Mutating a minibinder against a CENP-V/GFA domain-containing protein

The target is a CENP-V/GFA domain-containing protein from a Planctomycetota bacterium.

Target sequence: MRVVEGGCSCGAVRFRLQGEVRFVAICHCDNCRRAHGAGGVEWAGYQEEQLEMLAGDSAGALEGPALRSWETPTAARRSFCGQCGSPLFFRSPRWAGEVHVAVAALDGDPGQAPGARVYADRPPAWLPVPEDGLPRRGGEDGVSPL

Starting binder sequence: NKELKKILKKLKKIYKILYKLAKEAKKNGDKKAELLYKRIQIRTEEYIYYTKKALGLNPDDDDDDDDYKQAMKDVGDDDDNPGGKRLLEYNQ

Predicted starting complex, target first:
């Protein structure tokens, strides 16, 4: 069984992912851009049971002395290290049972390359989506084939 | 469990009502009401997920309530992170 660890820049938040990643995708939506300061954000999608917190949270709550969260207007939660600012997780009631982990926070290969670029049909003009052969997804739900 | 099945059925009904209310608020230009109904609708979807798990069902399997399935698809245009369930469906 595959095991990958990860954490924030300062080490106050640490975690482990067990089993196969369900998907890897690069998100170009406005909220991901702003939350990570990046033109696109690579996410590894897991079931919540695959995530084990090692440091920084309170008893599996995905919130604690170091691991902080912000609730978006649509009830999604974006988790980050409150000490160093590293953005780490995304969860949404829309995708109940899923936890999405920033691939950049992993210490090793999650085992899949990105399968698509999502929310790829409406980037700002100064941040074009790279032409790299990955399938582009978009539309109203951000993930429909284009 | 008979009581959990009743709860599931009621949650789907509430979801569909909230969908209609959010759609009506959007038509009327009432953005505060639209957002309110949408937040409650999304939370109801989460409760449906965990109720299905408690019943031993796979929440990712197709639901036989066509109106509920259509309402779920129509809600999903928030500029948030990819929906893994939707991505996996397109890869099948």
């Amino acid at each position: 069984m595959r095991v990958v660890e990860g954490g924030c820049s300062c080490g106050a938040v640490r975690f482990r992912l067990q089993g196969e990643v369900r998907f890897v995708a690069i998100c170009h939506c406005d909220n991901c851009r702003r939350a990570h300061g990046a033109g696109g954000v690579e996410w590894a999608g897991y079931q919540e049971e695959q995530l084990e917190m090692l440091a920084g949270d309170s008893a599996g709550a995905l919130e604690g002395p170091a691991l902080r969260s912000w609730e978006t207007p649509t009830a999604a939660r974006r988790s980050f290290c409150g000490q160093c600012g590293s953005p780490l997780f995304f969860r949404s009631p829309r995708w109940a049972g899923e936890v999405h982990v920033a691939v950049a926070a992993l210490d090793g290969d999650p085992g899949q390359a990105p399968g698509a670029r999502v929310y790829a049909d409406r980037p700002p003009a100064w941040l074009p989506v790279p032409e790299d052969g990955l399938p582009r997804r978009g539309g109203e739900d951000g993930v429909s084939p284009l | 469990n008979k009581e959990l099945k009743k709860i599931l059925k009621k949650l789907k009904k509430i979801y569909k009502i909230l969908y209609k209310l959010a759609k009506e608020a959007k038509k009327n230009g009432d953005k505060k009401a639209e957002l309110l109904y949408k937040r409650i609708q999304i939370r109801t979807e989460e409760y449906i997920y965990y109720t299905k798990k408690a019943l031993g069902l796979n929440p990712d399997d197709d639901d036989d309530d066509d109106d509920y399935k259509q309402a779920m698809k129509d809600v999903g245009d928030d500029d948030d992170n990819p929906g893994g369930k939707r991505l996996l469906e397109y890869n099948q």

All structures and binding changes below come from a model's predictions for each variant, not from measurement.

1. The first step applies D79E/D80N/L88W to the starting binder. In a binder loop, D79 and D80 form salt bridges with target R122 and R78, respectively, while L88 only grazes target R22. Computed binding goes down, and the starting design remains the current lead. The variant has no reliable pose. Removing the charge that pairs with R78 is one possible cause, but the three mutations cannot be separated.

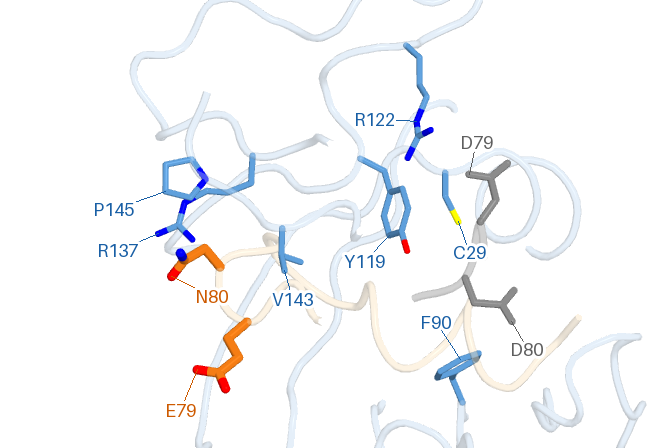
D80N and D79E overlaid on the earlier pose near target C29, F90, Y119 and R122, with old side chains gray, new ones orange and target residues blue. The close-ups each come from a single predicted structure, whose polar contacts are dashed; the discussion ignores those that don't recur across predictions.

2. Next comes N81P/K85R. Loop residue N81 lies against target C32, W43, F90 and H100, hydrogen bonding to the last; K85, in binder helix 4, bonds through its backbone to target E98. Computed binding goes up, and both mutations are carried forward. P81 gives up the H100 bond but adds target C27 and a backbone hydrogen bond to W95, while R85 keeps the E98 bond. Proline's compact ring plausibly suits this largely nonpolar pocket and stiffens the loop, although R85 may contribute.

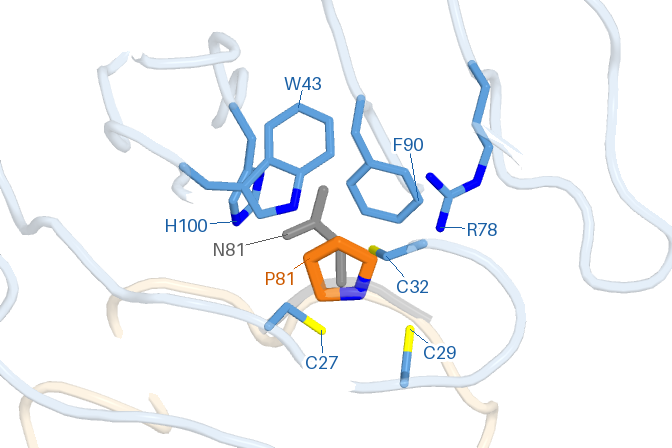
N81P among target C27, C32, W43, F90 and H100.

3. In D79Q/G83Y, the aspartate hydrogen bonds to the target backbone at D30 and N31, close to D30's like charge. The loop glycine brushes target F23, W95, E98 and H100. Computed binding drops, so the current lead stands. Q79 removes the charge repulsion and Y83 rests on W95 and E98, but binder P81 loses target C27. A bulky residue at 83 may shift the loop out of its best fit.

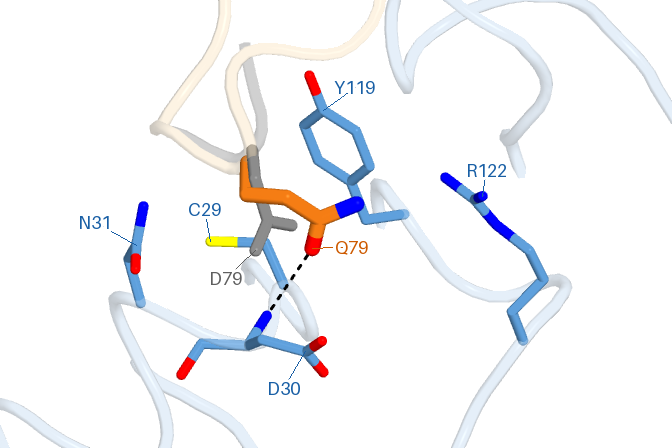
D79Q beside target C29, D30 and N31.

4. D77N/N91Q changes two binder loop residues. D77 has a salt bridge with target R122 and contacts Y119 and E140; N91 hydrogen bonds to target R137. Computed binding holds about level, and neither mutation is kept. N77 hydrogen bonds to Y119 without the salt bridge, and Q91 scarcely reaches R137. Neither lost interaction appears essential.

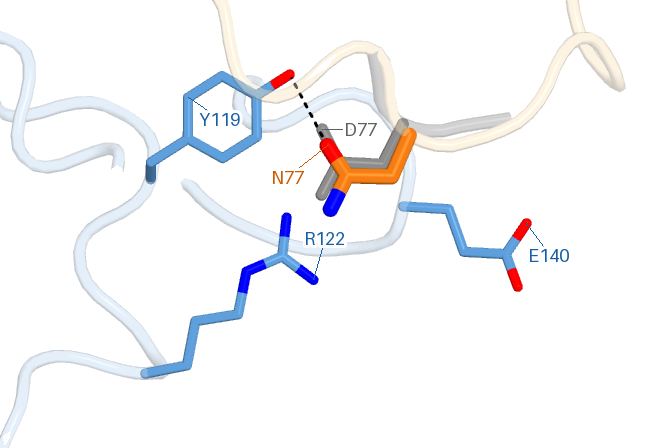
D77N with target Y119, R122 and E140.

5. L35Y/Y49L/D78S spans binder helix 2 and the loop. L35 sits on target P73 and Y49 on A96 and G97, while D78 pairs with target R94 and hydrogen bonds to Y119. Computed binding falls sharply, and the variant is set aside. The model cannot place it with confidence. Losing a salt bridge while reshaping two packing contacts may be too much at once.

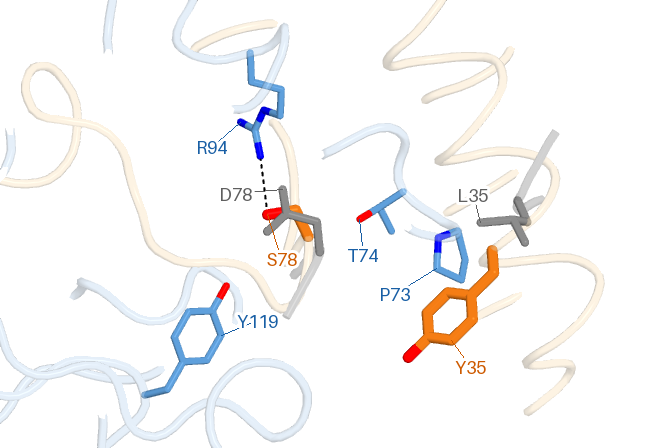
D78S and L35Y near target P73, T74, R94 and Y119.

6. D77Y/D80Y replaces two loop aspartates with aromatic residues. D77 pairs with target R122; D80 pairs with target R78 and also contacts T74, F90 and Y119. Computed binding goes down, leaving the current lead in place. Y77 makes just a backbone bond to Y119, Y80 retains only F90, and binder D78 loses target R94. Since removing the charge at 77 was tolerated in step 4, the likelier costs are the lost charge at 80 or the added bulk.

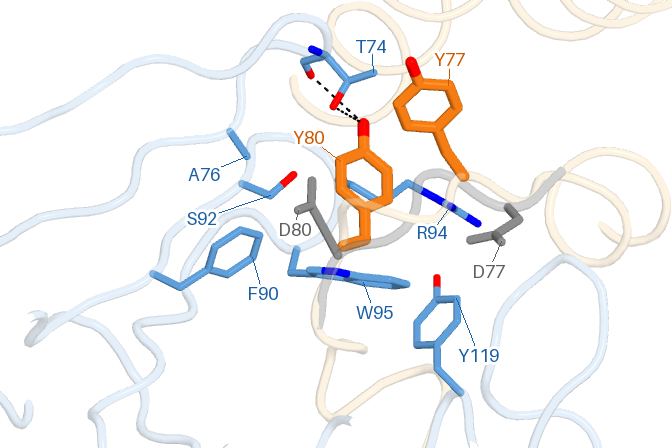
D80Y and D77Y near target T74, F90, R94 and Y119.

7. With P81L/G83I, larger aliphatic side chains replace the proline in the target's C27, C32, W43 and F90 pocket and the glycine near target W95. The result is a large drop in computed binding, and both are discarded. No dependable pose emerges. Hydrophobicity alone is evidently insufficient, perhaps because the loop's shape depends on proline and glycine.

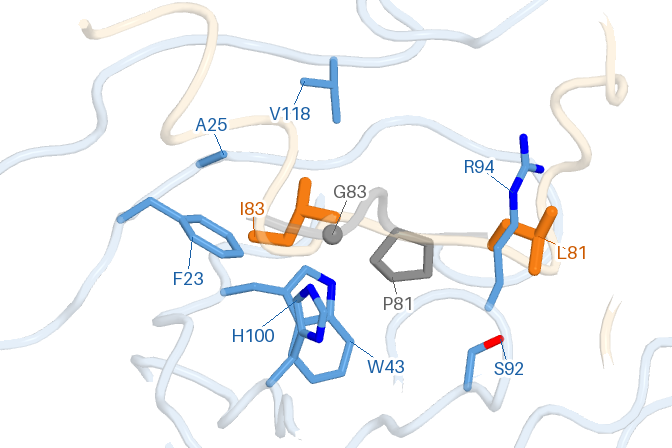
P81L and G83I overlaid on the earlier pose near target F23, W43, H100 and V118.

8. E46Y/P81G enlarges a helix 2 residue lying on target P93 and A96 and removes the proline ring from the pocket at target W43. Computed binding declines, so the current lead is retained. Y46 touches the same partners as the glutamate, whereas G81 makes only glancing contacts. An emptied pocket and a more flexible loop are the likely explanation.

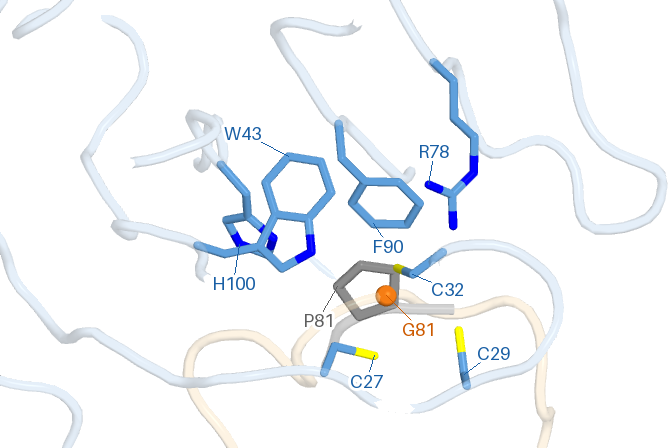
P81G among target C27, C32, W43 and F90.

9. The next step combines E46L/D79E/L87V. E46 rests on target P93 and A96, D79 bonds to the target backbone at D30 and N31, and L87, in helix 4, covers target F23. Computed binding goes down, and none is adopted. L46 and V87 keep their partners, and E79 reaches target R122 for a salt bridge. However, binder L35, R39 and R43 lose packing on target P73, A75 and P93, respectively. A loosened helix 2 may outweigh the new charge pair.

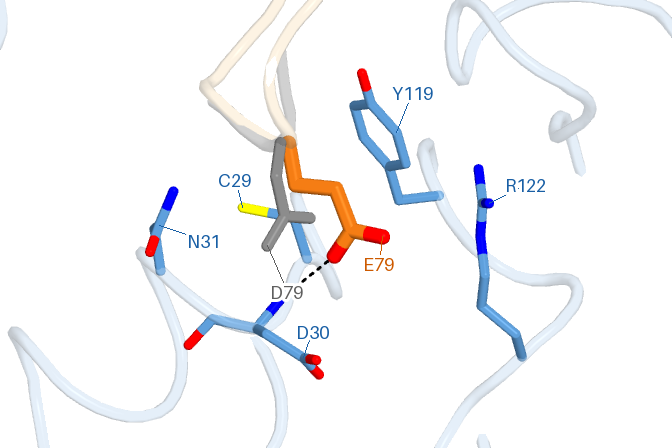
D79E beside target C29, D30, N31, Y119 and R122.

10. In Y50L/G83E/R85K, Y50 of helix 2 touches target A96, G83 lies near target E98, and R85 bonds to E98 through its backbone. Computed binding goes down steeply, and the current lead is unchanged. The pose is too uncertain to give contacts. Glutamate at 83 could crowd the loop and repel E98, though the other mutations may share the cost.

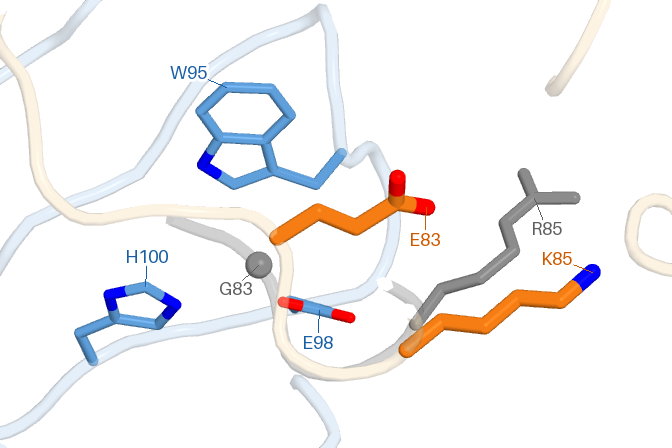
R85K and G83E near target W95, E98 and H100.

11. I42N/R43Y alters neighbors on helix 2. I42 packs against target T74, P93 and R94; R43 forms a salt bridge with target E71 and touches P93. Computed binding rises, making this variant the current lead. N42 still contacts P93 and R94 and now hydrogen bonds to the T74 backbone. Y43 lies across A75 and P93, and binder E46 gains a backbone bond to P93. The pair seems to suit a surface that offers both exposed backbone and small nonpolar side chains.

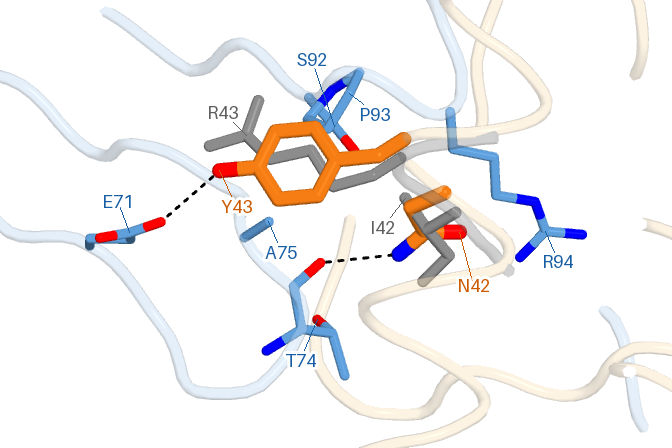
I42N and R43Y against target E71, T74, A75, P93 and R94.

12. Further along that helix is L35F/R39Y. L35 now only skims target P73 and T74, whereas R39 pairs with target E71 and hydrogen bonds to the backbone of T72 and P73. Computed binding moves down, and the mutations are dropped. F35 packs on P73 and Y39 hydrogen bonds to E71, but the salt bridge and backbone bonds disappear. Arginine probably fits better because its charged, branched tip serves several acceptors at once.

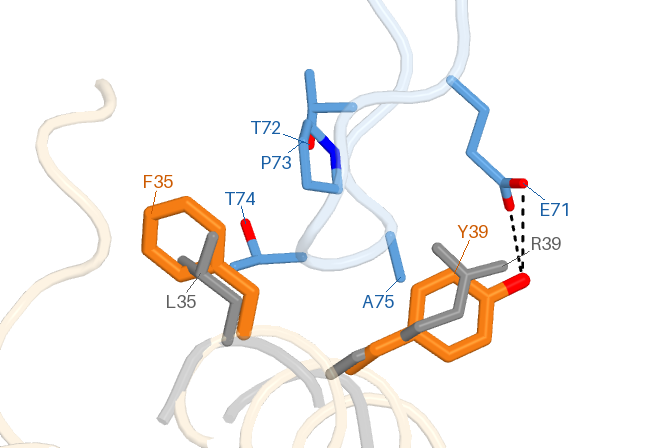
R39Y and L35F beside target E71, T72, P73, T74 and A75.

13. R85K/R86Y changes adjacent arginines in helix 4. In the current lead, R85 pairs with target E98 and bonds to the R94 and A96 backbone; R86 pairs with target D141, touches W95 and V143, and sits near the like-charged R94. Computed binding is essentially unchanged, so the arginines stay. K85 hardly reaches E98 and Y86 keeps only W95. Relief of repulsion and a regained bond between binder P81 and W95 may offset the losses.

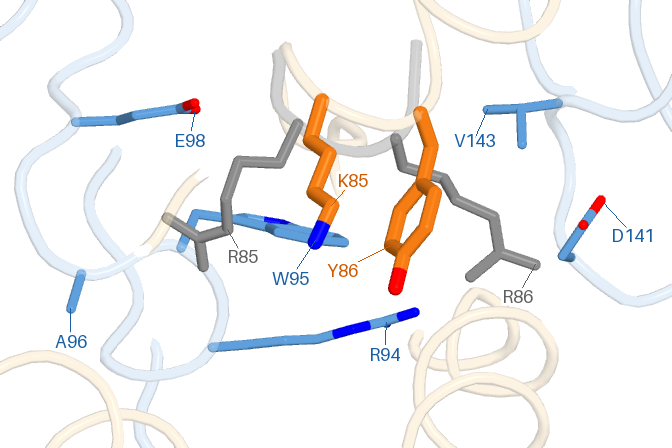
R86Y and R85K near target R94, W95, E98, D141 and V143.

14. D79L/P82Y returns to the loop. D79 bonds through its backbone to target N31, while P82 packs against target V118, Y119 and V143 and bonds to H100. Computed binding goes far down, and the variant is rejected. Both new residues make only faint contact, binder P81 loses target W43 and H100, and G84 loses its bond to target E98. The damage to neighboring contacts suggests that the loop is displaced.

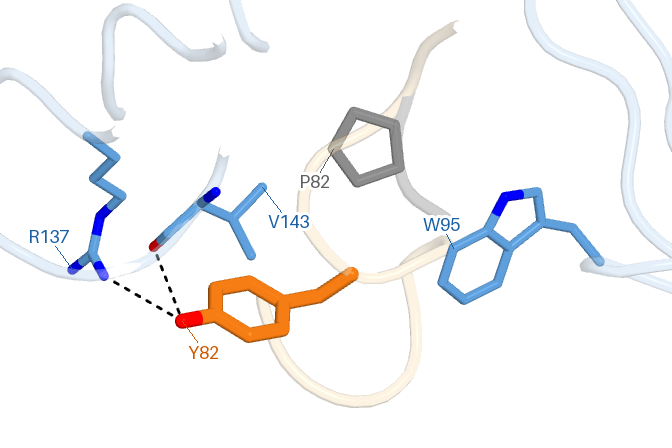
P82Y near target W95, R137 and V143, with the old binder overlaid on the new pose.

15. V75D/G83T replaces a helix 3 valine that packs and hydrogen bonds with target R94, together with the glycine near target W95 and H100. A large fall in computed binding follows, and neither is retained. The model finds no convincing pose. Even a modest side chain at 83 may disturb the loop, although lost valine packing could also matter.

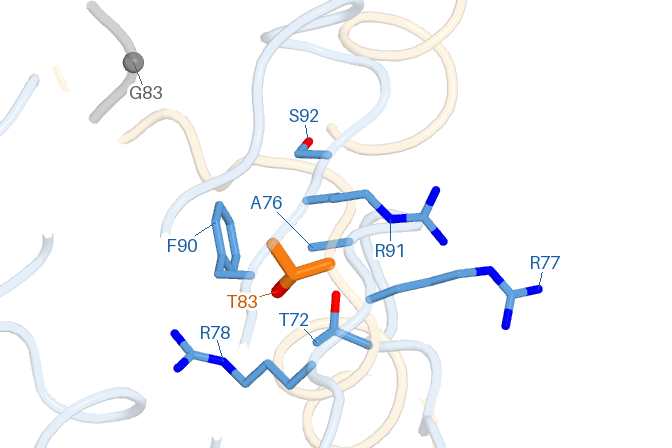
G83T overlaid on the earlier pose, with target T72, A76, R78, F90 and S92.

16. N42Y/P81G/R85K involves the asparagine bonded to the target's T74 backbone, the proline beside target W43 and F90, and the arginine paired with target E98. Computed binding drops heavily; the current lead stays. Y42 keeps the packing but loses the hydrogen bond, G81 leaves the pocket nearly empty, and K85 retains only a backbone bond. Because lysine at 85 was tolerated in step 13, the other two mutations are the stronger suspects.

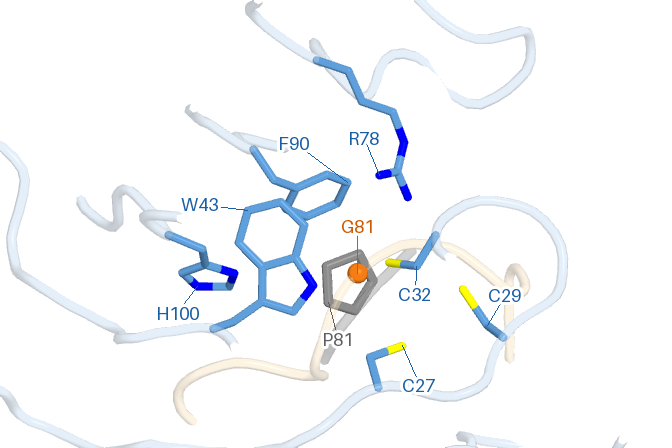
P81G surrounded by target C27, C32, W43, F90 and H100.

17. In Q41M/G84Y, Q41 of helix 2 has no consistent target contact, and G84 of helix 4 offers only a backbone bond to target E98. Computed binding goes up, and both mutations join the current lead. M41 also lacks a steady contact, while Y84 preserves the E98 bond and spreads over target R22, G45, Y46 and Q47. The ring probably helps by covering unused surface, though an indirect effect of M41 cannot be excluded.

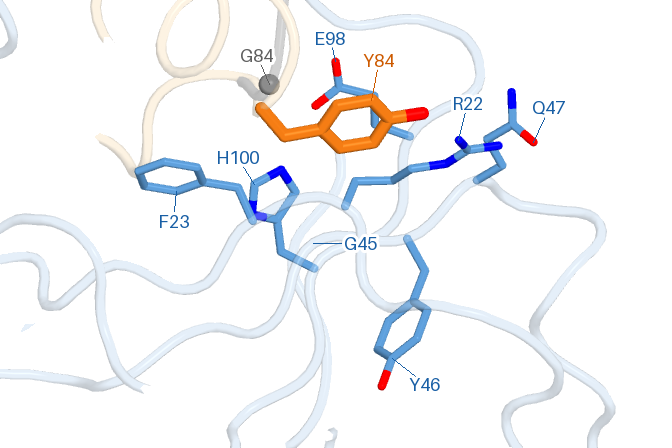
G84Y against target R22, G45, Y46, Q47 and E98.

18. The mutations here are M72Q/D77N/R86K. M72, in helix 3, grazes target R94; D77 pairs with target R122 and lies by E140 and D141; R86 touches target W95 and V143 near the positive R94. Computed binding climbs, and all three are carried forward. Q72 remains marginal, N77 hydrogen bonds to the E140 backbone, and K86 forms a salt bridge with D141. Binder Y84 shifts toward target F23. Better charge matching may explain the gain, but D77N brought no net change in step 4, so its share is unclear.

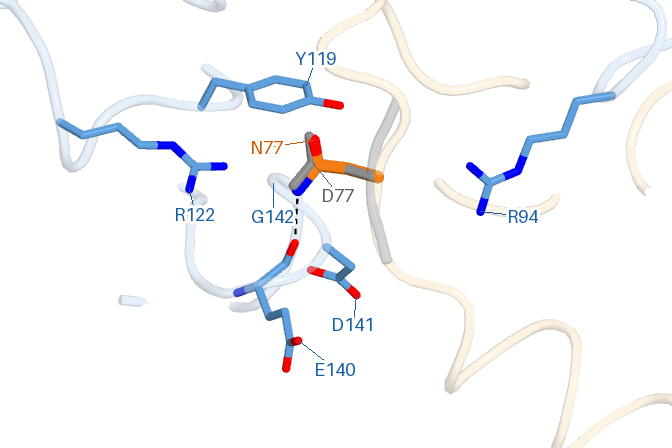
D77N near target Y119, R122, E140 and D141.

19. P81I/G83R exchanges the proline packed against target C27, C32, W43 and F90 and the glycine near target W95 and E98. Computed binding goes down markedly, and the current lead is kept. R83 gains a salt bridge with E98, but I81 moves toward target F23 and H100, away from C27, C32 and F90. Binder Y43 and K53 also lose their interactions with target E71 and E49. The new charge pair apparently cannot compensate for a poorly seated loop.

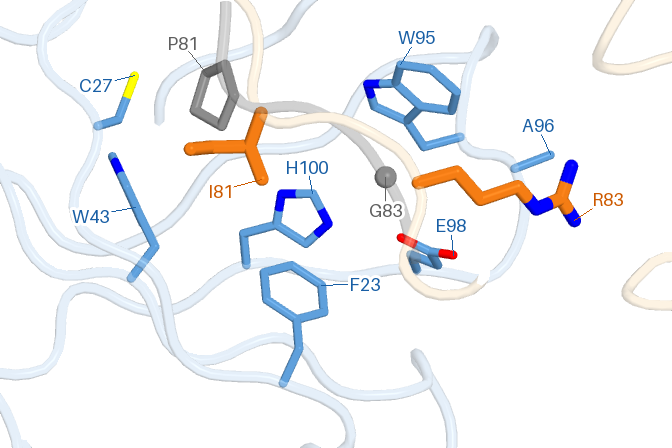
P81I and G83R near target F23, C27, W43, W95, E98 and H100.

The best design is the one from step 18, carrying Q41M/I42N/R43Y/M72Q/D77N/N81P/G84Y/K85R/R86K. Its computed binding is far above that of the starting design, and its interface is predicted with confidence.

Final binder sequence: NKELKKILKKLKKIYKILYKLAKEAKKNGDKKAELLYKRIMNYTEEYIYYTKKALGLNPDDDDDDDDYKQAQKDVGNDDDPPGYRKLLEYNQ

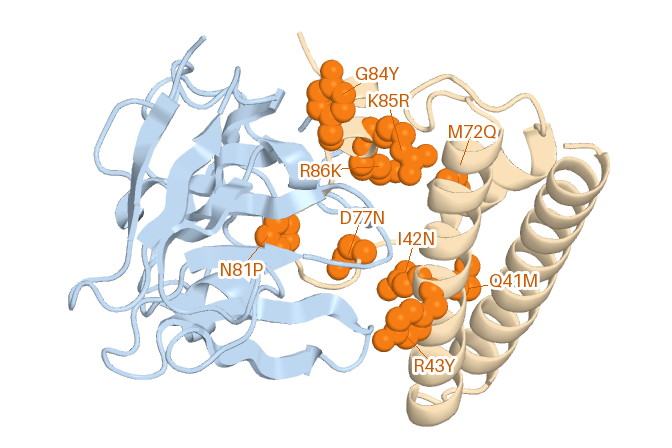
The final complex, with the target pale blue, the binder pale orange and side chains that differ from the start as orange spheres.

Against this target, the predictions favor a precisely shaped binder loop supported by helices on either side. Proline at 81 fits the pocket of target C27, C32, W43 and F90, and proline at 82 lies on target V118 and V143. Glycine is preferred at 83, where every variant with a side chain fared worse, though always alongside other mutations. Aspartates at 78 and 80 meet target R94 and R78, and aspartate at 79 bonds to the target backbone at D30 and N31. Position 77 can be a neutral asparagine.

On helix 2, the model favors arginine at 39 for target E71 and the nearby backbone, asparagine at 42 for the target's T74 backbone, and tyrosine at 43 over target A75 and P93. On helix 4, it favors an aromatic ring at 84 against target R22 and F23, with nonpolar packing from L87 and Y90 around target V143. Lysine at 86 pairs with target D141, although positions 85 and 86 appear fairly tolerant. The predictions argue against replacing either loop proline, adding bulk at 79, 80 or 83, removing the charge at 39 or 80, and gaining a salt bridge at the expense of the surrounding fit.